Biochemist: What surface does the binder cover on this target, a transcriptional regulator?

The target sequence is MTDDIRHDGPPPFDRPFEGEDTKQRVYGAVLHAREPMTAAEIAERADCSEESARTHLSFYADLGIVIRHEGRPVRYERNDDYFEWRRVNKLARENTVDELQARVSELTDRIEEYRGEYGVDSPAEVDVLEFDAERIDDVYVELGDWATTIEERRLHERARRKAAGSTAPSHS

The starting minibinder is MSEELEEIIKYYFGEEVLELFRKAGKGEDPDENLKKIIELLGDKSYSPEEREILMEALREALRERRR

Predicted complex (target, then binder):
């Protein structure tokens, strides 16, 4: 076979559950838990026993990685604040303050270009019915990119502040 | 959307998210539905890789709508 690889290449995620132990499979499944799910539902996604899933979910809840909701049955979900904290910390560790500031400036410029193009402050404010059929699909893609750019700037700003705070001189 | 991308969306984001993109491809409730997709793309909990997958799903859904 030739190396005829689709232009989008391999999937963005590694095969998250293949070849992994049960703990890793439950961890991967919790990344999908965007709504509260029972240990049985997580176990099905992680291809493991319900008892194993419950054991690992309880451990992750103790660490703050998942939120455990009391009830009948008990339900678990991804703790979005933990994952945001992890992304912010990773950015702050892997980049200098100057690199983060440059990235924030690039993302800010991109946001300002969208604001100028559409005449509103955010993608939610755009009236998509004003665009004809030839333009409308490009508008939807641009609004999507605008929304992701806003969030990426927010994360980079938080990381820059964190990195700058760790280098601030002592003054006491 | 390709069956492969639908499986990826269902697996990583869930059936409710997949339904948003299916509706986009069919042109159902385009203003309300695409507004929900745009809000989804700004969700603080997603990684850049997850947002890229969602953006590709949006592009594919819109290509299907034009057929």
């Amino acid at each position: 076979m030739t190396d005829d690889i689709r232009h989008d290449g391999p999937p963005p995620f590694d095969r998250p559950f293949e070849g992994e132990d049960t703990k890793q499979r439950v961890y991967g499944a919790v990344l999908h838990a965007r709504e509260p799910m029972t240990a049985a539902e997580i176990a099905e996604r992680a291809d493991c026993s319900e008892e194993s899933a419950r054991t690992h979910l309880s451990f992750y809840a103790d660490l703050g990685i998942v939120i455990r909701h009391e009830g009948r049955p008990v339900r678990y979900e991804r703790n979005d604040d933990y994952f945001e904290w992890r992304r912010v910390n990773k950015l702050a560790r892997e980049n200098t303050v100057d690199e983060l500031q440059a990235r924030v400036s690039e993302l800010t410029d991109r946001i300002e270009e969208y604001r100028g193009e559409y005449g509103v402050d955010s993608p939610a404010e755009v009236d998509v019915l004003e665009f004809d059929a030839e333009r409308i699909d490009d508008v939807y893609v641009e609004l999507g990119d605008w929304a992701t750019t806003i969030e990426e700037r927010r994360l980079h700003e938080r990381a820059r502040r964190k990195a700058a705070g760790s280098t601030a001189p002592s003054h006491s | 959307m390709s069956e492969e991308l639908e499986e990826i969306i269902k697996y990583y984001f869930g059936e409710e998210v997949l339904e948003l993109f299916r509706k986009a491809g069919k042109g159902e409730d385009p203003d309300e539905n695409l507004k929900k997709i745009i809000e989804l793309l700004g969700d603080k909990s997603y990684s850049p890789e997850e947002r890229e997958i969602l953006m590709e799903a949006l592009r594919e859904a819109l290509r299907e709508r034009r057929r």

Structural biologist: Mainly a helical stretch from target D137 to E152, with acidic side chains around Y140, V141 and G144. The binder's third and fourth helices lie against it, and the loop between them approaches target D80 and E84. Every structure and change in binding here is a computational prediction, not an observation.

Biochemist: What do L34E, Y46L and S47P do together?

Structural biologist: They are predicted to bind far more weakly. Binder L34 rested on target Y140, Y46 lay against target R34, and S47 grazed target R87. The variant cannot be placed reliably, so its contacts are unknown, but glutamate seems a poor partner for an aromatic face.

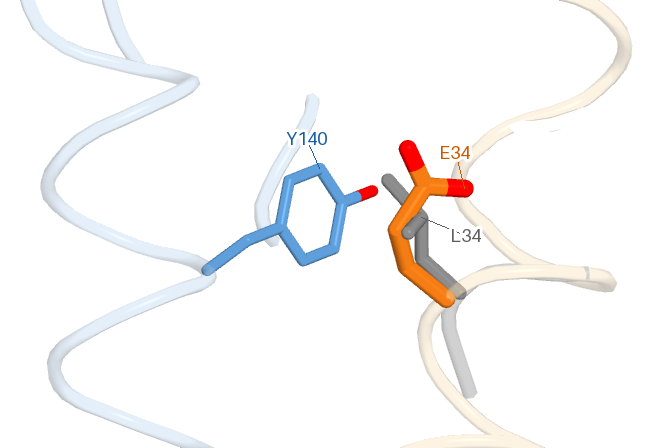
L34E beside target Y140, with the old side chain gray, the new one orange and target residues blue. Dashes in these pictures mark polar contacts in a single prediction; some don't hold up in repeat predictions, and the text doesn't count them.

Biochemist: And L41D, L58F and L62K?

Structural biologist: A large predicted loss, with no dependable pose. Binder L41 covered target G144, L62 lay on target D137 and Y140, and L58 brushed Y140 and V141. Charging two interface leucines may spoil their nonpolar fit.

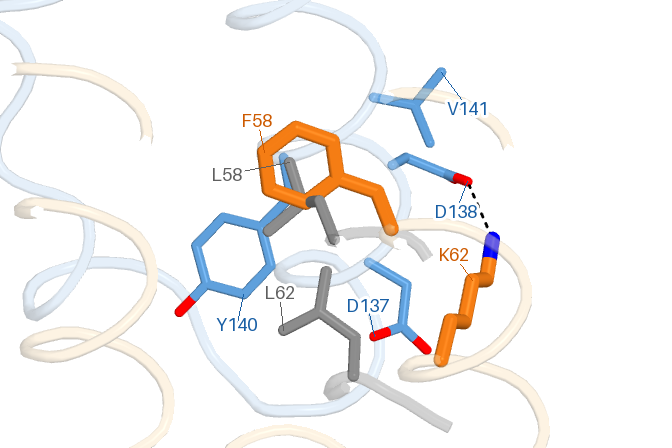
L62K and L58F with target D137, D138, Y140 and V141.

Biochemist: What about L41S with I53W?

Structural biologist: The modelled interaction gets much weaker, and the placement is again uncertain. Serine may be too small to cover target G144 as leucine did. Binder I53 had no regular target contact, but tryptophan there could disturb the fold.

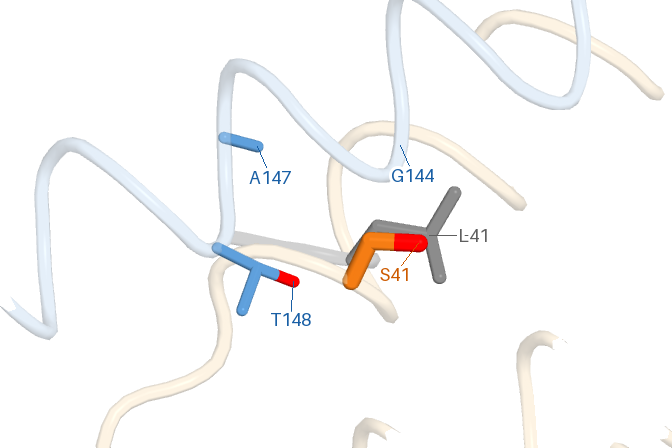
L41S with target G144, A147 and T148.

Biochemist: E16P and L34K?

Structural biologist: Predicted binding is far weaker, with no trustworthy arrangement. Lysine replaces the leucine on target Y140. Binder E16 had no consistent contact, though proline could disrupt its helix, so either substitution might be responsible.

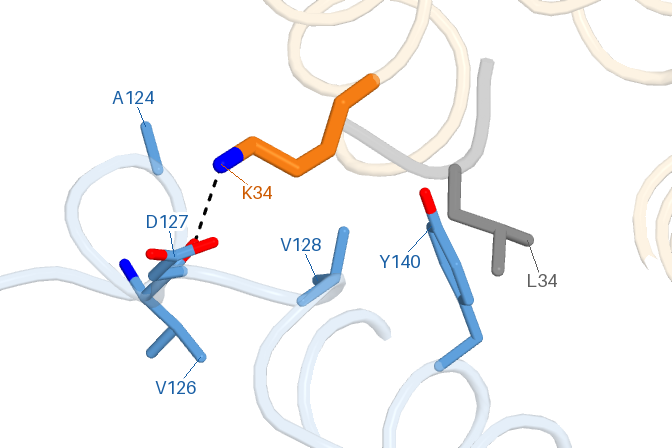
L34K with target V126, V128 and Y140.

Biochemist: Suppose L34E comes with R59F.

Structural biologist: That is far inferior by the score, and its pose is unresolved. Binder R59 only skimmed target V141. Every variant with a charge at binder 34 has fared badly, suggesting that target Y140 prefers a nonpolar neighbour, although each had other substitutions.

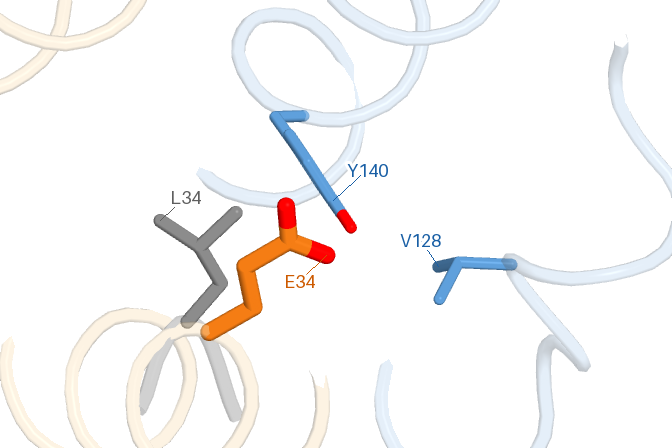
L34E, laid onto the earlier design's pose, with target V128 and Y140.

Biochemist: How do Y11E and K44P fare?

Structural biologist: They are predicted to bind more tightly, and this variant becomes the incumbent. Binder 11 leaves target P16 and F17 but retains a backbone hydrogen bond with target H32. P44 trades salt bridges to target D81 and E84 for contact with E151. Binder D31 and I38 also lose target L129 and P123, respectively. The contacts hardly explain the gain; perhaps proline stiffens the loop.

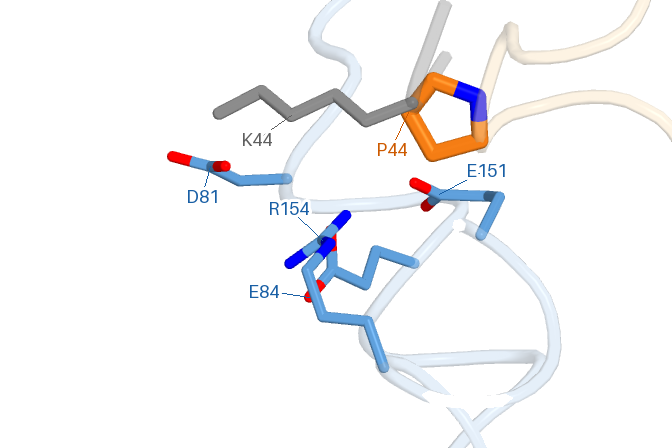
K44P with target D81, E84, E151 and R154.

Biochemist: Building on that, D31H, L34F and D43Q?

Structural biologist: A predicted gain, and all three are carried forward. Where binder D31 had no lasting contact, histidine meets target V128 and L129 and hydrogen-bonds to Y140. F34 stays against Y140, ring to ring. Q43 sacrifices a salt bridge to target R34 but removes a negative charge near target D80. Any of these could contribute.

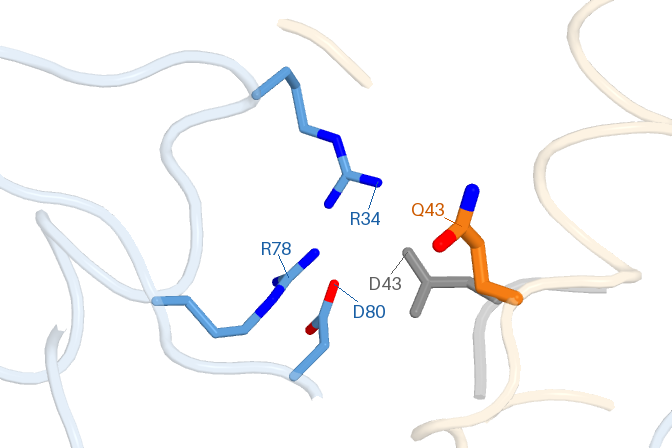
D43Q with target R34, R78 and D80.

Biochemist: Next, F13V, K35M and M55N?

Structural biologist: Predicted binding is essentially unchanged, so the incumbent stays. Binder 13 grazes target H32 either way. M35 reaches target Y140 and L143, where lysine made no stable contact. N55 exchanges methionine's coverage of target V141 and G144 for a hydrogen bond to T148.

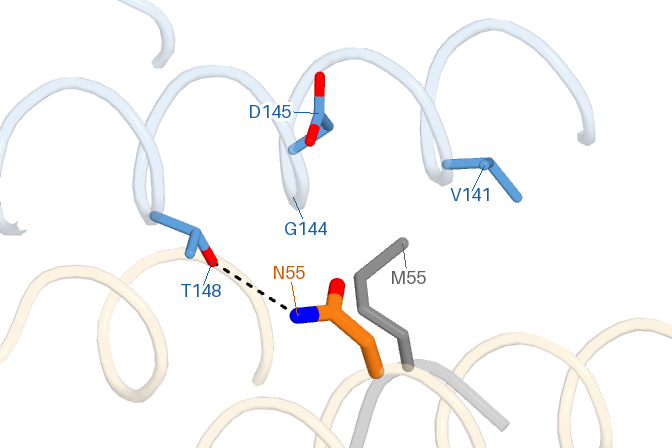
M55N with target V141, G144, D145 and T148.

Biochemist: And just F13V and M55N?

Structural biologist: The modelled interaction gets much weaker. V13 still skims target H32, but N55 now holds no regular contact, and binder R51 loses target T148. Only K35M separates these two variants, so methionine helps in this background, probably by replacing lost nonpolar contact.

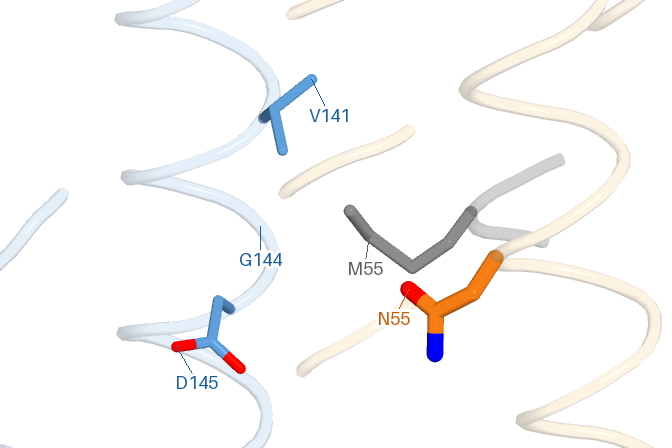
M55N with target V141, G144 and D145.

Biochemist: What happens with E16Y, S45W and E50W?

Structural biologist: The variant is predicted to bind more weakly. Y16 loses glutamate's salt bridge to target R45 and only brushes target R34. Binder 45 and 50 had little or no contact; now W45 meets target L31, R78 and F83, and W50 meets target P11 and L31. But the binder shifts, and its R59 and R66 lose contact with target V141 and a hydrogen bond to A133, respectively. The bulky rings may displace it.

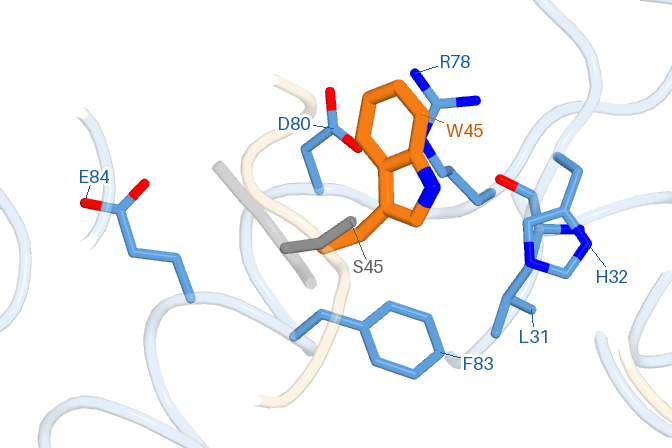
S45W with target L31, R78, D80 and F83.

Biochemist: E50Y, R59M and R65M?

Structural biologist: About level with the incumbent by the score. Y50 gains a glancing touch on target L31, M59 loosens the contact with target V141, and M65 gives up the salt bridge to target D137. Binder M55 and R66 lose contacts too, so it is unclear why the variant holds up.

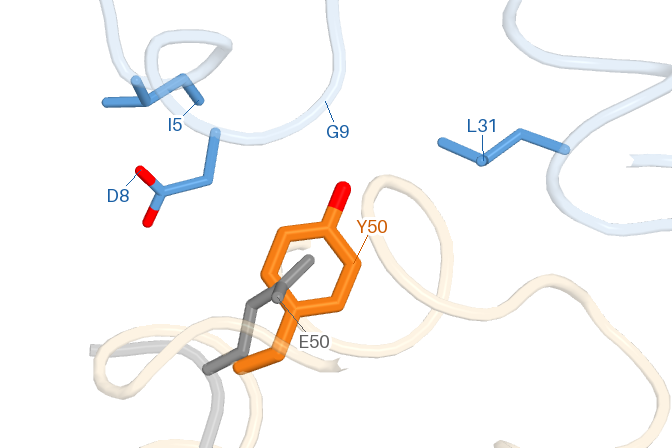
E50Y with target I5, D8, G9 and L31.

Biochemist: How about Y12R, I38E and R65E?

Structural biologist: Predicted binding is much weaker. The binder moves, and its residue 38 leaves target L143 and G144 for P123 and a hydrogen bond to the A124 backbone. E65 loses the salt bridge to target D137, which it would tend to repel. New contacts, including binder R12's backbone hydrogen bond with target H32, apparently cannot compensate.

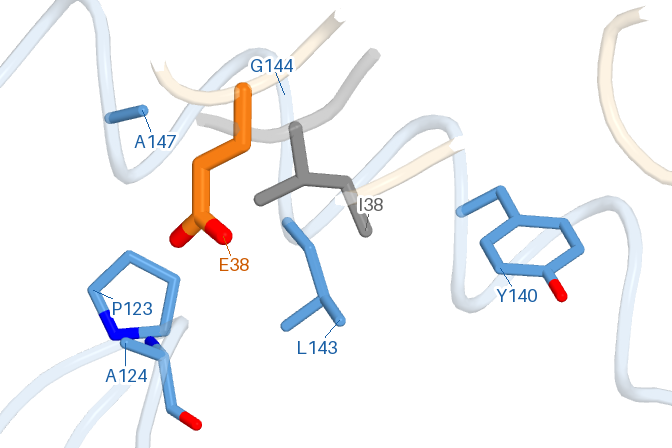
I38E with target P123, A124, L143 and G144.

Biochemist: I38A with L41E?

Structural biologist: A large predicted loss, without a reliable pose. Both original side chains covered target G144, and I38 also met L143. Glycine leaves the helix backbone exposed, and shrinking one covering residue while charging the other plausibly ruins the fit.

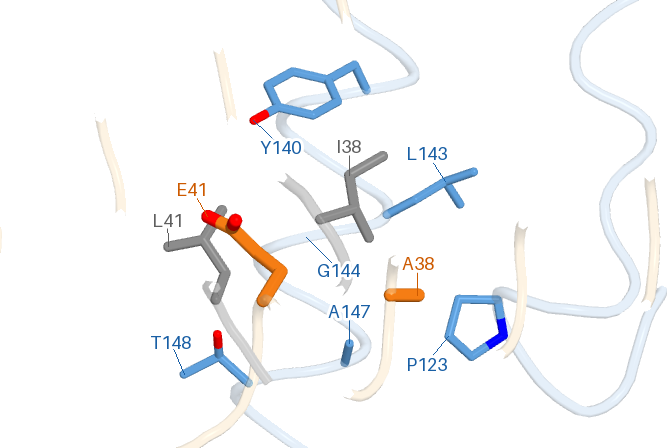
I38A and L41E with target L143, G144, A147 and T148.

Biochemist: And E11I, L41K and I53V?

Structural biologist: Far inferior by the score. I11 swaps the bond with target H32 for contact with P16 and F17, and V53 reaches target F13. K41 stays on target G144 and adds a backbone hydrogen bond with T148, but binder M55 loses G144. A charge may be unwelcome there, though the cause is not isolated.

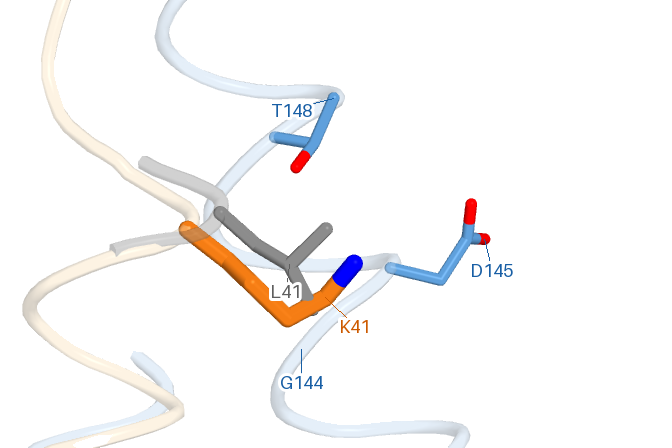
L41K with target G144, D145 and T148.

Biochemist: What of E11L and R66L?

Structural biologist: The modelled interaction gets weaker. L11 loses the bond with target H32 and merely grazes G28. L66 still touches target D137 but cannot form arginine's salt bridge to it or its hydrogen bond to the A133 backbone. That may release an anchor, since the binder shifts and its M55 and R59 leave target V141.

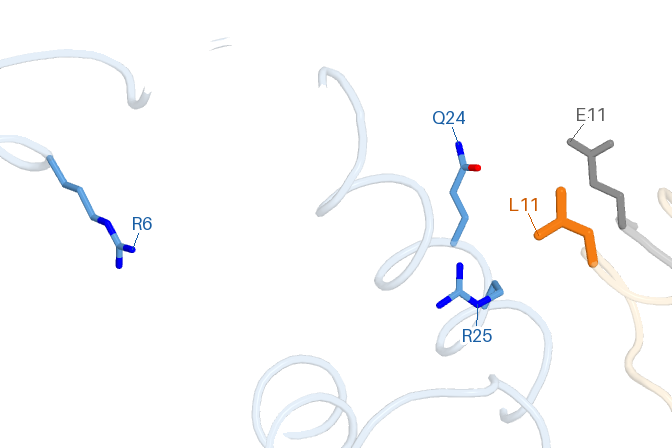
E11L with target R6, Q24 and R25.

Biochemist: G14L and E49R?

Structural biologist: They are predicted to bind far more weakly. Binder G14 skimmed target H32, and neither new side chain finds a regular partner. The pose changes: binder Y12 and F21 gain target G28 and Y140, while binder H31 loses V128. Perhaps the loop needs glycine's flexibility; the contacts alone say little.

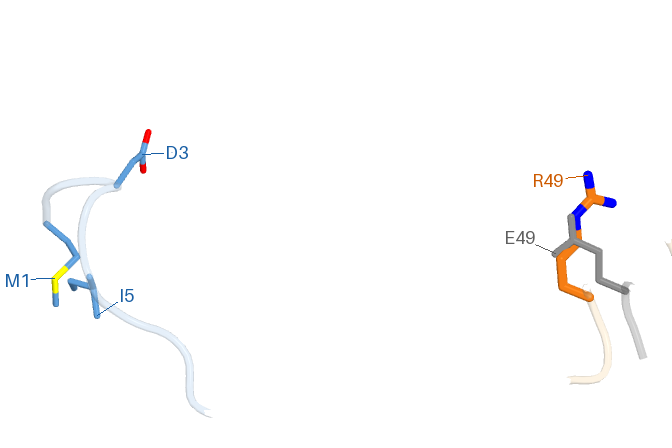
E49R with target M1, D3 and I5.

Biochemist: Then G14D, E16I and H31L?

Structural biologist: A predicted loss. D14 only brushes target H32 and R45, and I16 touches R45 without the former salt bridge. Binder L31 loses histidine's hydrogen bond to target Y140 and its close fit against V128 and L129. Those missing polar bonds could explain it, as could losing the glycine.

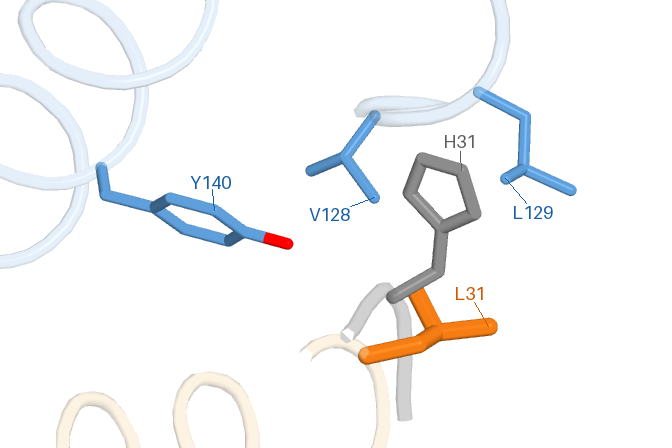
H31L with target V128, L129 and Y140.

Biochemist: What about F13V, K35M and L41H?

Structural biologist: Predicted binding is stronger, making this the incumbent. V13 still grazes target H32, and M35 adds contact with target Y140. H41 covers target G144 as leucine did and adds backbone and side-chain hydrogen bonding with T148, although binder R51 loses T148 and M55 loses V141. Histidine may suit by offering bulk and polarity while usually uncharged, but its share of the gain is unknown.

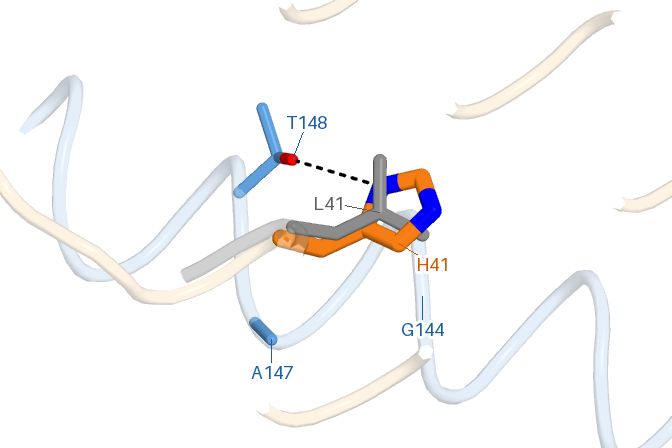
L41H with target G144, A147 and T148.

Biochemist: And E7R, P30A and P44S?

Structural biologist: No appreciable predicted change, so these are not kept. Binder 7 stays clear of the target, and A30 loses a faint touch on target Y140. S44 turns proline's light contacts into a hydrogen bond to target E84 and closer contact with E151, so proline appears dispensable here.

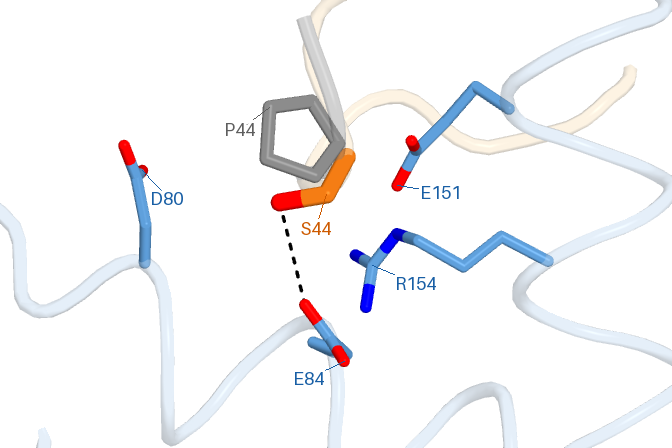
P44S with target D80, E84, E151 and R154.

Biochemist: Which design is best overall?

Structural biologist: The one carrying Y11E, F13V, D31H, L34F, K35M, L41H, D43Q and K44P. It is predicted to bind far more tightly than the start, with a confidently modelled interface.

Its sequence is MSEELEEIIKEYVGEEVLELFRKAGKGEDPHENFMKIIELHGQPSYSPEEREILMEALREALRERRR

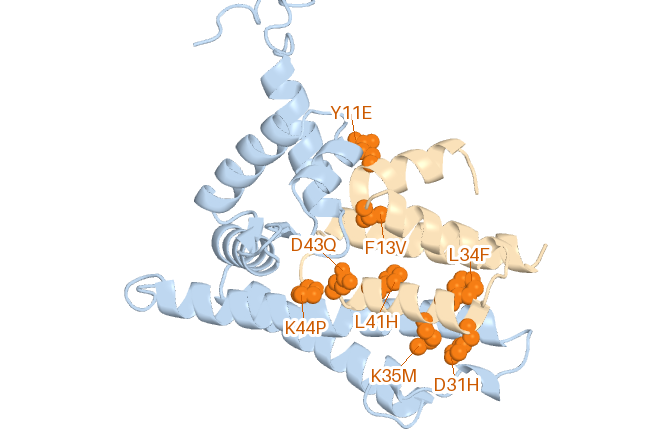
The final complex, target pale blue and binder pale orange, with side chains that differ from the start as orange spheres.

Biochemist: So what does this target want from a binder?

Structural biologist: The predictions favor nonpolar cover around target Y140 and G144, from binder F34, M35, I38, M55 and L62. Beside that core they favor histidines that both fit closely and hydrogen-bond: binder H31 with target Y140, and H41 with target T148. Binder R65 and R66 pair with target D137, and R51 with E152, though R65 was replaced once without net cost. At the edge, binder E16 hydrogen-bonds to the backbone of target R34, and S45 to target R78 and D80.

They disfavor variants with charges at binder 34, 38, 41 or 62, small residues over target G144, a replacement for binder G14, or tryptophans at binder 45 and 50. Since substitutions always came in groups, these are tendencies rather than verdicts on single residues.